The starting design is a 70-residue helical minibinder that sits against a DUF1307 domain-containing protein from Nosocomiicoccus. All structures and effects described here come from computation, and none was measured in an experiment.

Target sequence: MKYIKYVLVLLVTVFLSACNTNSSVFENKVDDNYTMTITVNHSDETLRSVEFEIVSLVPKEQASNFVESTDLNFTKKDYEQLEEFYSELNQFEGVKTKTKVKDAGDNVEVKITGVENVKNGKSIIGNTEKDGTFSDIKEFLTEQGFKEK

Starting binder: RDFKILISALRDMLELLVQGKSPDEVIEIIKEKYEGYDVEPALNALREDAEAFINAFRGYLFMEAFRTGQ

A model of the two together, with the target as the first chain:
């Protein structure tokens, strides 16, 4: 037992030394019905991955154009159909996406998430070219109206 | 349900809106391009409420804009 304190301290120290990867979070709340969050995982200027989350509140009248139900009481099958529809619409090469659609009262909530593993600094989500850096992606996101949290 | 034609029409409609065309111009162009296909769900969505239409597809618009160097 008397060496376990040193092992725990060593483990924490090793993790802190090995965890030089930072997550920088950028949010753009366009309005009450649309928020985009981009998370940049990086070590100093080296990009590792870029994650995004888009949350949209879509009026059920609008969403009803893409389901079978006509009375705005959407069934489980209607929500599955909406998830498939938004998933197919938001497919992008190089970015794995997931789509969830749920009841939000007068609206449906459409949540789209994605992850891009960055290779050689090139990011589709962050609009960077080869050898792109964290400073480059931060400048781009700031110009697009994102605010760092 | 086969969404391929509908999604193709929606993407065309969104691109035309980004180019600055009005909803009425977009509807006319898409009716002609997709003659013989059932794209009325997409046309009706834009016709009903252009702002809600754009909001419903903002994720696609955002990602497409930076792909094209907007």

Binder helix 1 lays Phe3, Leu6, Ile7 and Leu10 across a helical patch of the target around Phe66, Phe85 and Leu89, while helix 3 hydrogen-bonds to target Gln62 and Asn65. Helix 4 reaches from that patch to the target's strands and loops, with binder Phe62 against target Met36, binder Met63 against target Phe92, and binder Phe66 against target Ile125 and Phe140. Some residue labels occur on both chains, so keep an eye on which is meant. Each variant is built on the running best and compared with it.

Phe66Leu on the binder ranks about the same as the start. The phenylalanine touches target Ile124, Ile125, Asn127 and Phe140, and leucine keeps only Ile125 and Phe140. Elsewhere, binder Arg58 gains a salt bridge to target Asp31. A smaller hydrophobic side chain seems adequate here, but the start remains the running best.

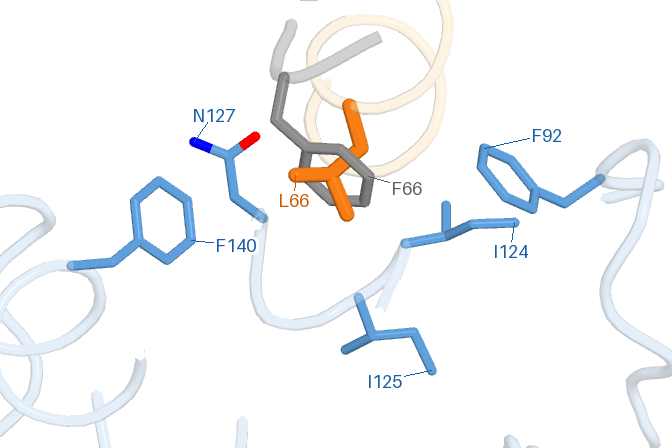
Binder Phe66Leu, with the old side chain in gray, the new one in orange, and target residues including Ile125 and Phe140 in blue. Only one of the repeated predictions is pictured each time, with dashes for its possible hydrogen bonds; the description keeps to bonds found in a majority of the models.

Phe3Val/Ala45Thr is expected to hurt. Valine gives up the ring's contacts with target Gln81, Glu84 and Phe85 and touches only Glu88, whereas threonine keeps the same partners as alanine. Binder Asn44 also loses its hydrogen bond to target Asn65. Losing the ring is a plausible cause, though a branched threonine could also disturb helix 3, and the two cannot be separated.

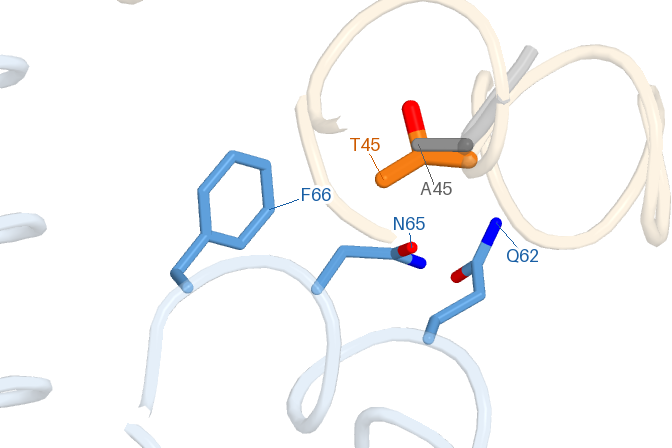
Ala45Thr beside target Gln62, Asn65 and Phe66.

With Met63Gln, predicted affinity decreases. Methionine lies against target Phe52 and Phe92, while glutamine keeps Phe92 but trades Phe52 for Asn90. The two side chains are similar in length, which suggests that a polar amide suits this aromatic site less well than a greasy thioether does.

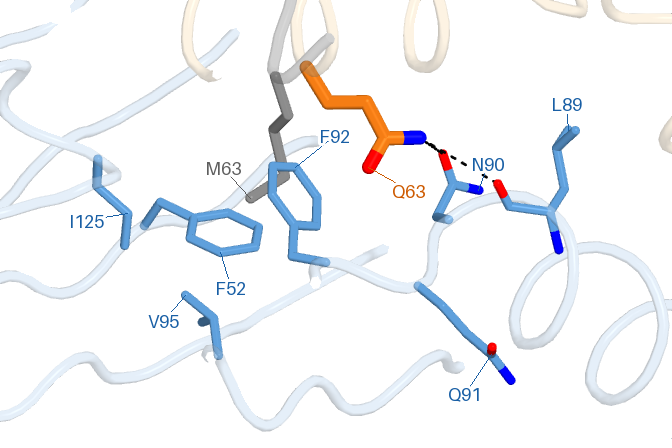
Met63Gln among target residues including Phe52, Asn90 and Phe92.

Phe3Tyr/Arg11Lys leaves the ranking essentially unchanged and is not kept. Tyrosine stays on target Glu84 and Phe85 and adds a hydrogen bond to the backbone of Gln81. Lysine rests against target Leu89 but lacks arginine's hydrogen bonds to the backbone of Glu88 and Leu89. The salt bridge from binder Arg58 to target Asp31 appears again, so gains and losses may cancel.

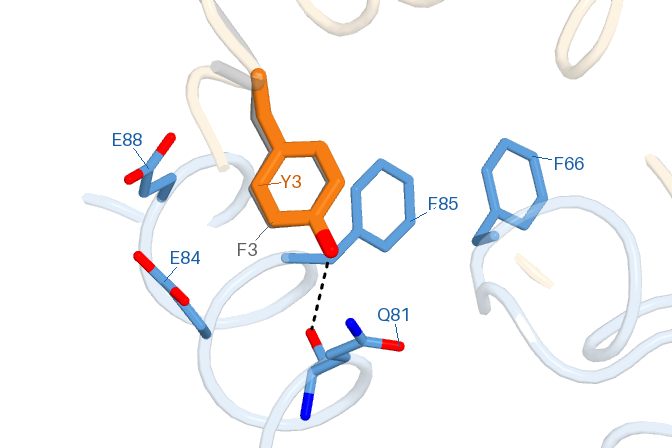
Phe3Tyr with target Gln81, Glu84 and Phe85 nearby.

Ile7Ala ranks higher and becomes the running best. Alanine still touches target Glu88 and Leu89, although it no longer reaches Phe85. Nearby, binder Arg1 gains a hydrogen bond to the backbone of target Phe66 and binder Lys4 meets target Glu88, while helix 4 sheds some contacts. Removing bulk may let helix 1 settle more comfortably against the target.

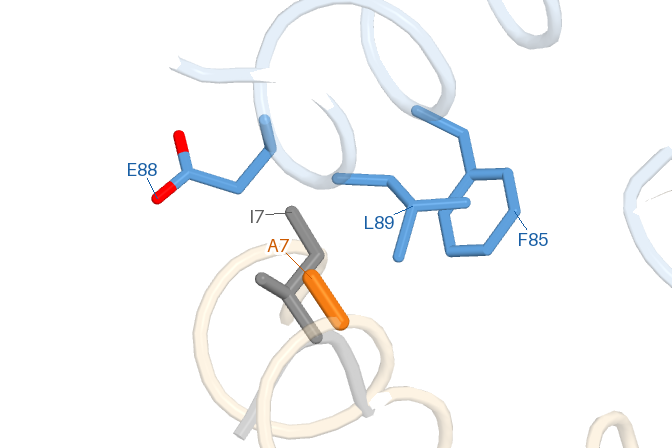
Ile7Ala facing target Phe85, Glu88 and Leu89.

Arg58Leu sharply decreases predicted affinity. In the running best, the arginine forms a salt bridge with target Asp31 and leans on Tyr34. Leucine stays on Tyr34 and even hydrogen-bonds to it through its own backbone, but it cannot pair with the aspartate. The lost charge pair is the likeliest explanation, with hydrogen bonds from binder Arg1 and Ala56 disappearing as well.

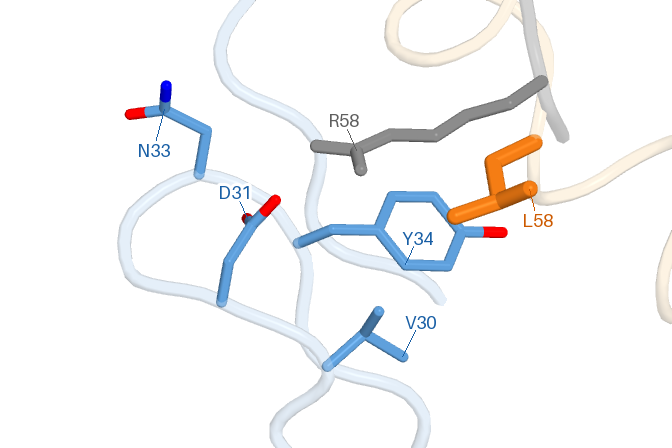
Arg58Leu next to target Val30, Asp31, Asn33 and Tyr34.

Phe3Tyr on its own ranks level with the running best. The ring keeps target Gln81, Glu84 and Phe85, and tyrosine adds a hydrogen bond to the backbone of target Phe66. Binder Arg1 loses its bond to that same residue, and binder Arg11 loses its bond to target Leu89, so this looks like an exchange with no net gain. Phe3 stays.

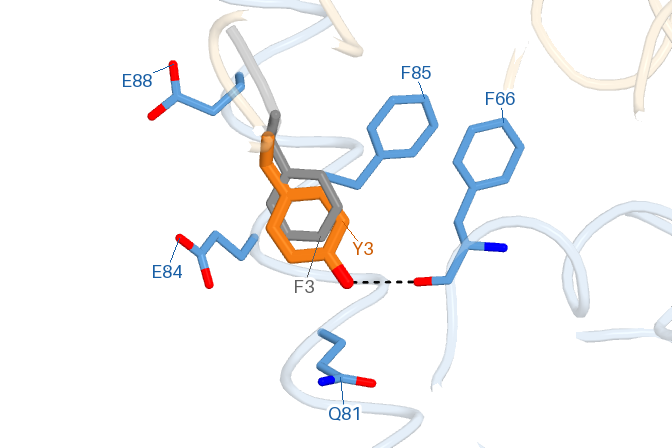
Phe3Tyr shown with target Phe66, Gln81, Glu84 and Phe85.

Met63Val ranks lower. Methionine in the current model reaches target Ile54, Asn90 and Phe92, and valine holds on to Phe92 alone. Being hydrophobic is evidently not enough: valine is probably too short, and its branching close to the backbone is also less favorable in a helix.

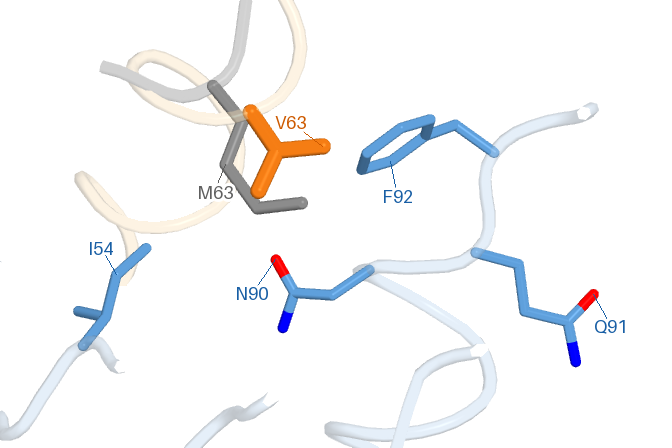
Met63Val near target Ile54, Asn90 and Phe92.

Phe53Arg ranks far lower. The phenylalanine only grazes target Gln62, yet with arginine there the binder can no longer be placed reliably on the target. Interface contacts do not explain this. One possibility is that the ring supports the binder's own fold, where a charged side chain would be disruptive.

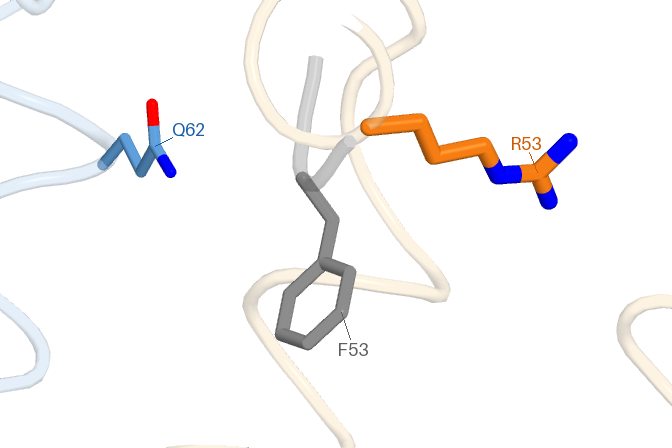
Phe53Arg and target Gln62.

Predicted affinity decreases with Ala52Leu/Phe62Leu. Leu52 keeps alanine's contact with target Gln62 and adds Pro59, while Leu62 retains target Tyr34 and Met36 but loses Val30. Hydrogen bonds from binder Arg1, Arg11 and Ala56 drop out, although Gly59 gains one. That pattern hints at a shift in how the binder sits, which cannot be assigned to either mutation alone.

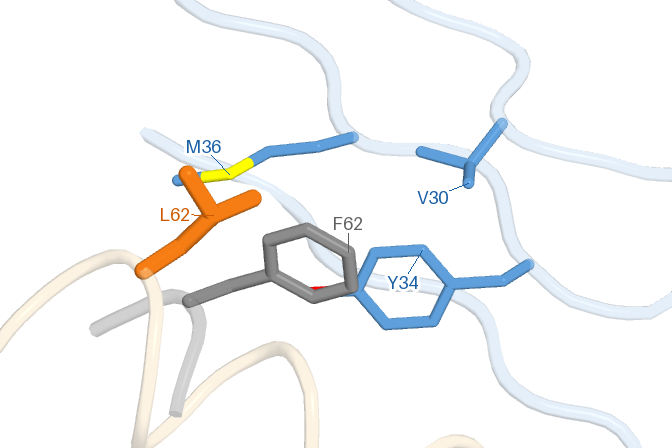
Phe62Leu against target Val30, Tyr34 and Met36.

Phe62Gln is expected to help, and it joins Ala7 in the running best. The ring touches target Val30, Tyr34 and Met36, whereas glutamine touches Met36 and Ile54. The backbone of binder Arg58 gains a hydrogen bond to target Tyr34, and binder Phe66 trades target Phe140 and Phe146 for Ile125. A slimmer, flexible side chain may fit these strands better, though the mixed contact changes give no single clear reason.

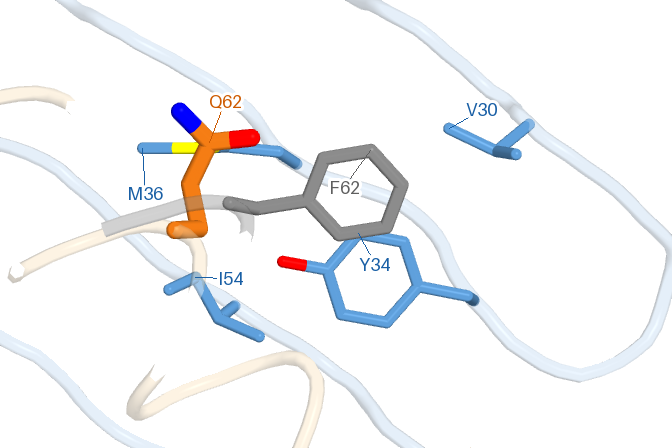
Phe62Gln with target Val30, Tyr34, Met36 and Ile54.

Ala7Asn ranks lower. Asparagine keeps target Glu88 and Leu89 and adds both contact with Phe85 and a hydrogen bond to its backbone. However, binder Leu6 comes off target Phe85 and binder Leu10 comes off Leu89. Together with the isoleucine comparison, this suggests that a larger residue at position 7 makes its own contacts at its neighbors' expense.

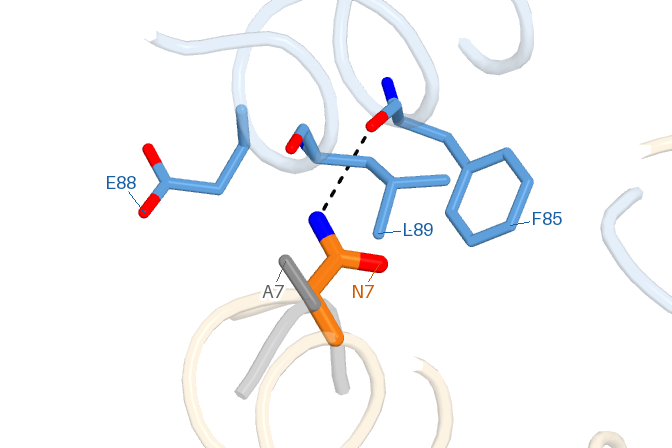
Ala7Asn beside target Phe85, Glu88 and Leu89.

Phe57Ala makes little difference to predicted affinity. That is surprising, because the ring touches target Phe66, Phe85, Tyr86 and Leu89, and alanine has no lasting contact with the target. Binder Ala52 picks up target Gln62 and the backbone of binder Tyr60 bonds to target Asn90, which may compensate, but the contacts do not fully account for the result. Phe57 is retained.

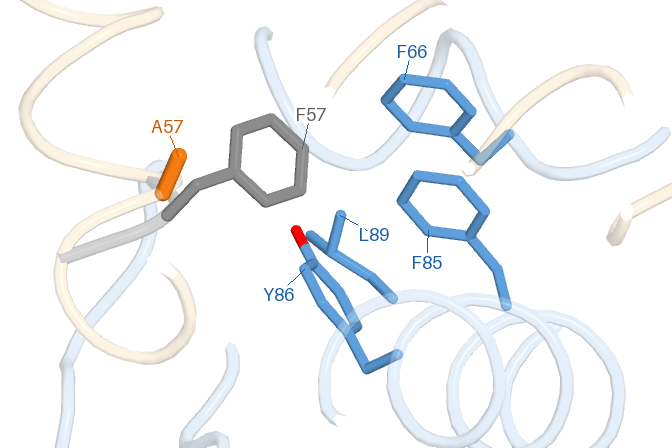
Phe57Ala among target Phe66, Phe85, Tyr86 and Leu89.

Phe3Tyr, now in the binder carrying Gln62, again ranks about the same. Tyrosine hydrogen-bonds to the backbone of target Phe66 and keeps Gln81, Glu84 and Phe85, while letting go of Glu88. The hydroxyl seems to add little, perhaps because its bond only repays the cost of leaving water. The running best is unchanged.

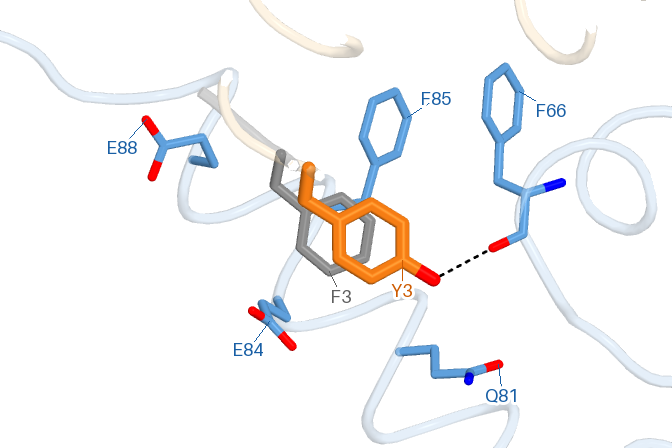
Phe3Tyr surrounded by target Phe66, Gln81, Glu84, Phe85 and Glu88.

Leu6Trp/Pro41Leu is expected to hurt badly. Both original residues touch target Phe66, and neither replacement does: tryptophan keeps only target Phe85, and Leu41 just brushes Asn65. Binder Asn44 and Ala45 also lose their hydrogen bonds to target Asn65 and Gln62. Added bulk may pry this region away, or losing proline may alter helix 3, and the pair does not tell us which.

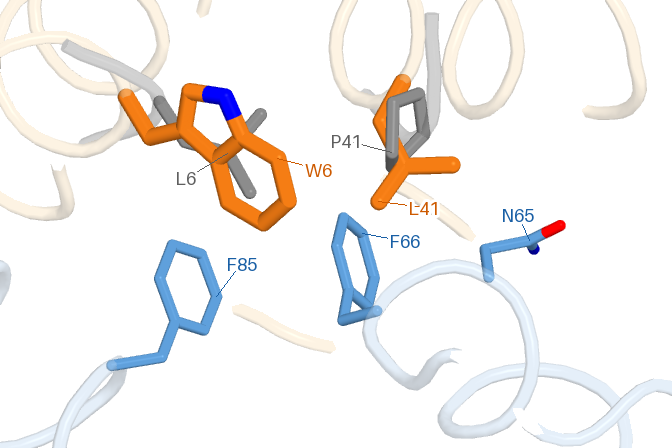
Leu6Trp/Pro41Leu near target Asn65, Phe66 and Phe85.

Gln62His on the binder is expected to be neutral. Histidine keeps target Met36, loses Ile54 and forms a hydrogen bond to Tyr34, while the backbone of binder Arg58 loses its own bond to that tyrosine. The site appears to accept either polar residue, and glutamine stays.

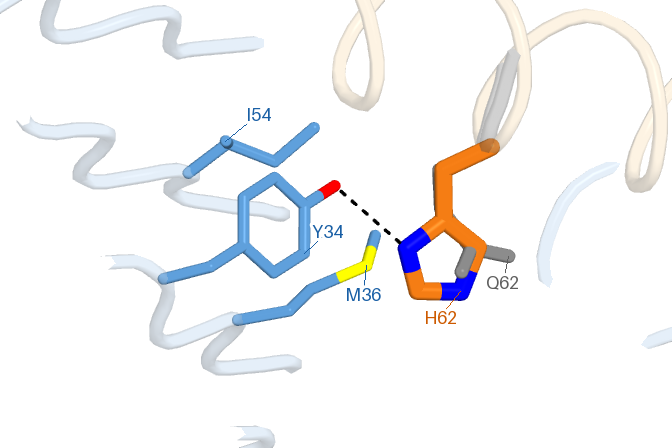
Binder Gln62His with target Tyr34, Met36 and Ile54.

Met63Phe decreases predicted affinity. The ring keeps methionine's contacts with target Phe52 and Phe92 and swaps Asn90 for Ile54, which looks reasonable locally. Farther away, though, binder Leu6 loses target Phe66 and Phe85, and binder Arg58 loses its backbone bond to Tyr34. A rigid ring may fit only by shifting the binder, where methionine can bend to suit the site.

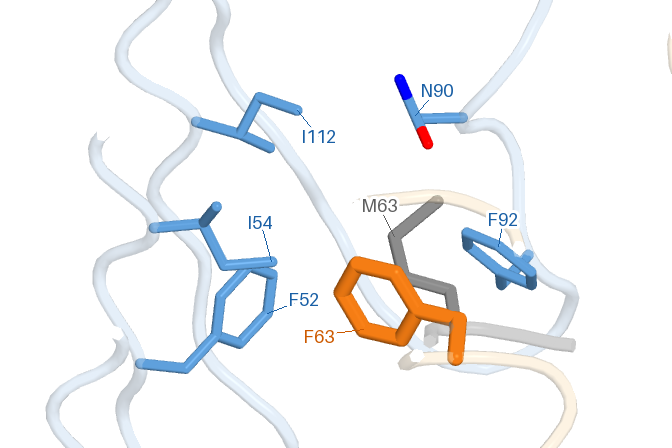
Met63Phe among target residues including Phe52, Ile54 and Phe92.

Ala56Met/Phe66Leu ranks higher, and both mutations are carried forward. Methionine keeps alanine's contact with target Val58 and its backbone bond to Tyr86, and extends to target Gln62, Ala63 and Phe66. Leu66 keeps target Met36 and Ile125, exchanges Ile38 and Phe92 for Phe140 and Gln144, and bonds through its backbone to Asn127. Since Phe66Leu alone is neutral in the start, it is tempting to credit methionine with filling spare room, but the background differs and Ala56Met is never tested alone.

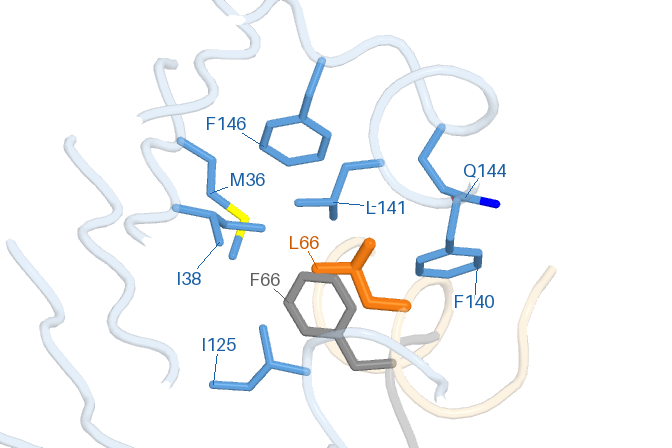
Binder Phe66Leu with target residues including Met36, Ile125, Phe140 and Gln144.

With Leu10Val, predicted affinity increases, giving a new running best. Leucine touches target Phe66 and Phe85, whereas valine touches Phe85 and Leu89, and contacts elsewhere are unchanged. As at position 7, one helical turn away, a more compact side chain may let helix 1 fit the opposing target helix better.

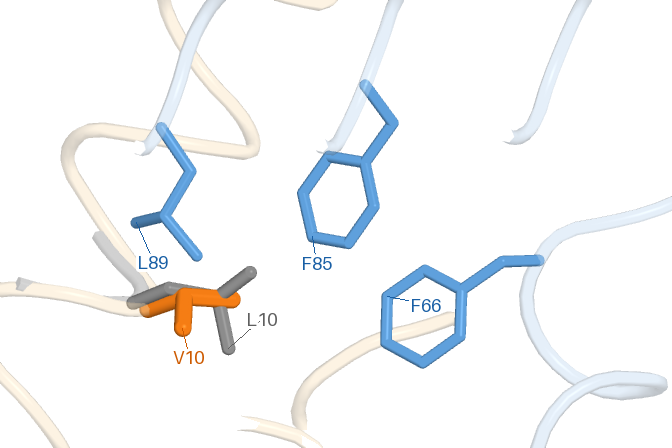
Leu10Val facing target Phe66, Phe85 and Leu89.

The best design overall is Ile7Ala/Leu10Val/Ala56Met/Phe62Gln/Phe66Leu. It ranks far higher than the start, and its interface is predicted with confidence.

Final binder: RDFKILASAVRDMLELLVQGKSPDEVIEIIKEKYEGYDVEPALNALREDAEAFINMFRGYLQMEALRTGQ

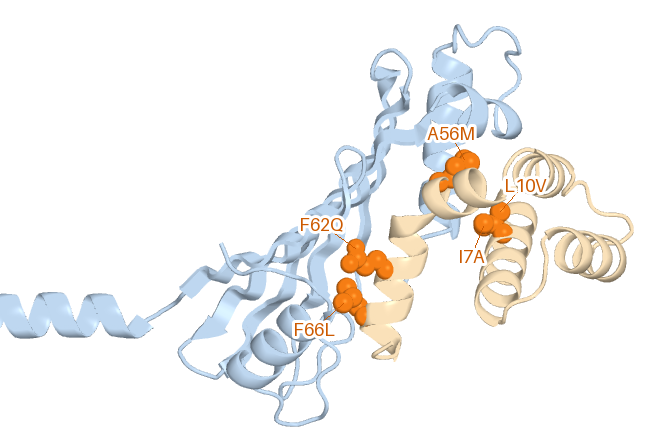
The whole final complex, with the target in pale blue, the binder in pale orange, and side chains that differ from the start as orange spheres.

For this target, the predictions favor compact nonpolar side chains opposite target Phe85, Glu88 and Leu89, namely alanine at binder position 7 and valine at 10. Position 3 does equally well with phenylalanine or tyrosine. The best design also keeps Leu6 and Pro41 against target Phe66, with binder Asn44 and Glu48 hydrogen-bonded to target Asn65.

On helix 4, they favor arginine at 58 to pair with target Asp31, and a long, flexible methionine at 63 against target Phe52 and Phe92. Binder position 62, beside target Met36, does well with glutamine or histidine. Methionine at 56 and leucine at 66 are supported as a pair, reaching the patches around target Val58 and Ile125 respectively.

The changes to avoid, going by the predictions, are larger residues at 7, leucine in place of Arg58, arginine in place of Phe53, and polar, short or aromatic substitutes for Met63. The combinations Phe3Val/Ala45Thr, Ala52Leu/Phe62Leu and especially Leu6Trp/Pro41Leu are also disfavored. How much a residue touches the target is a poor guide on its own, as binder Phe53 and Phe57 show, and the predictions seem to favor side chains that fit their own site while leaving the rest of the binder well seated.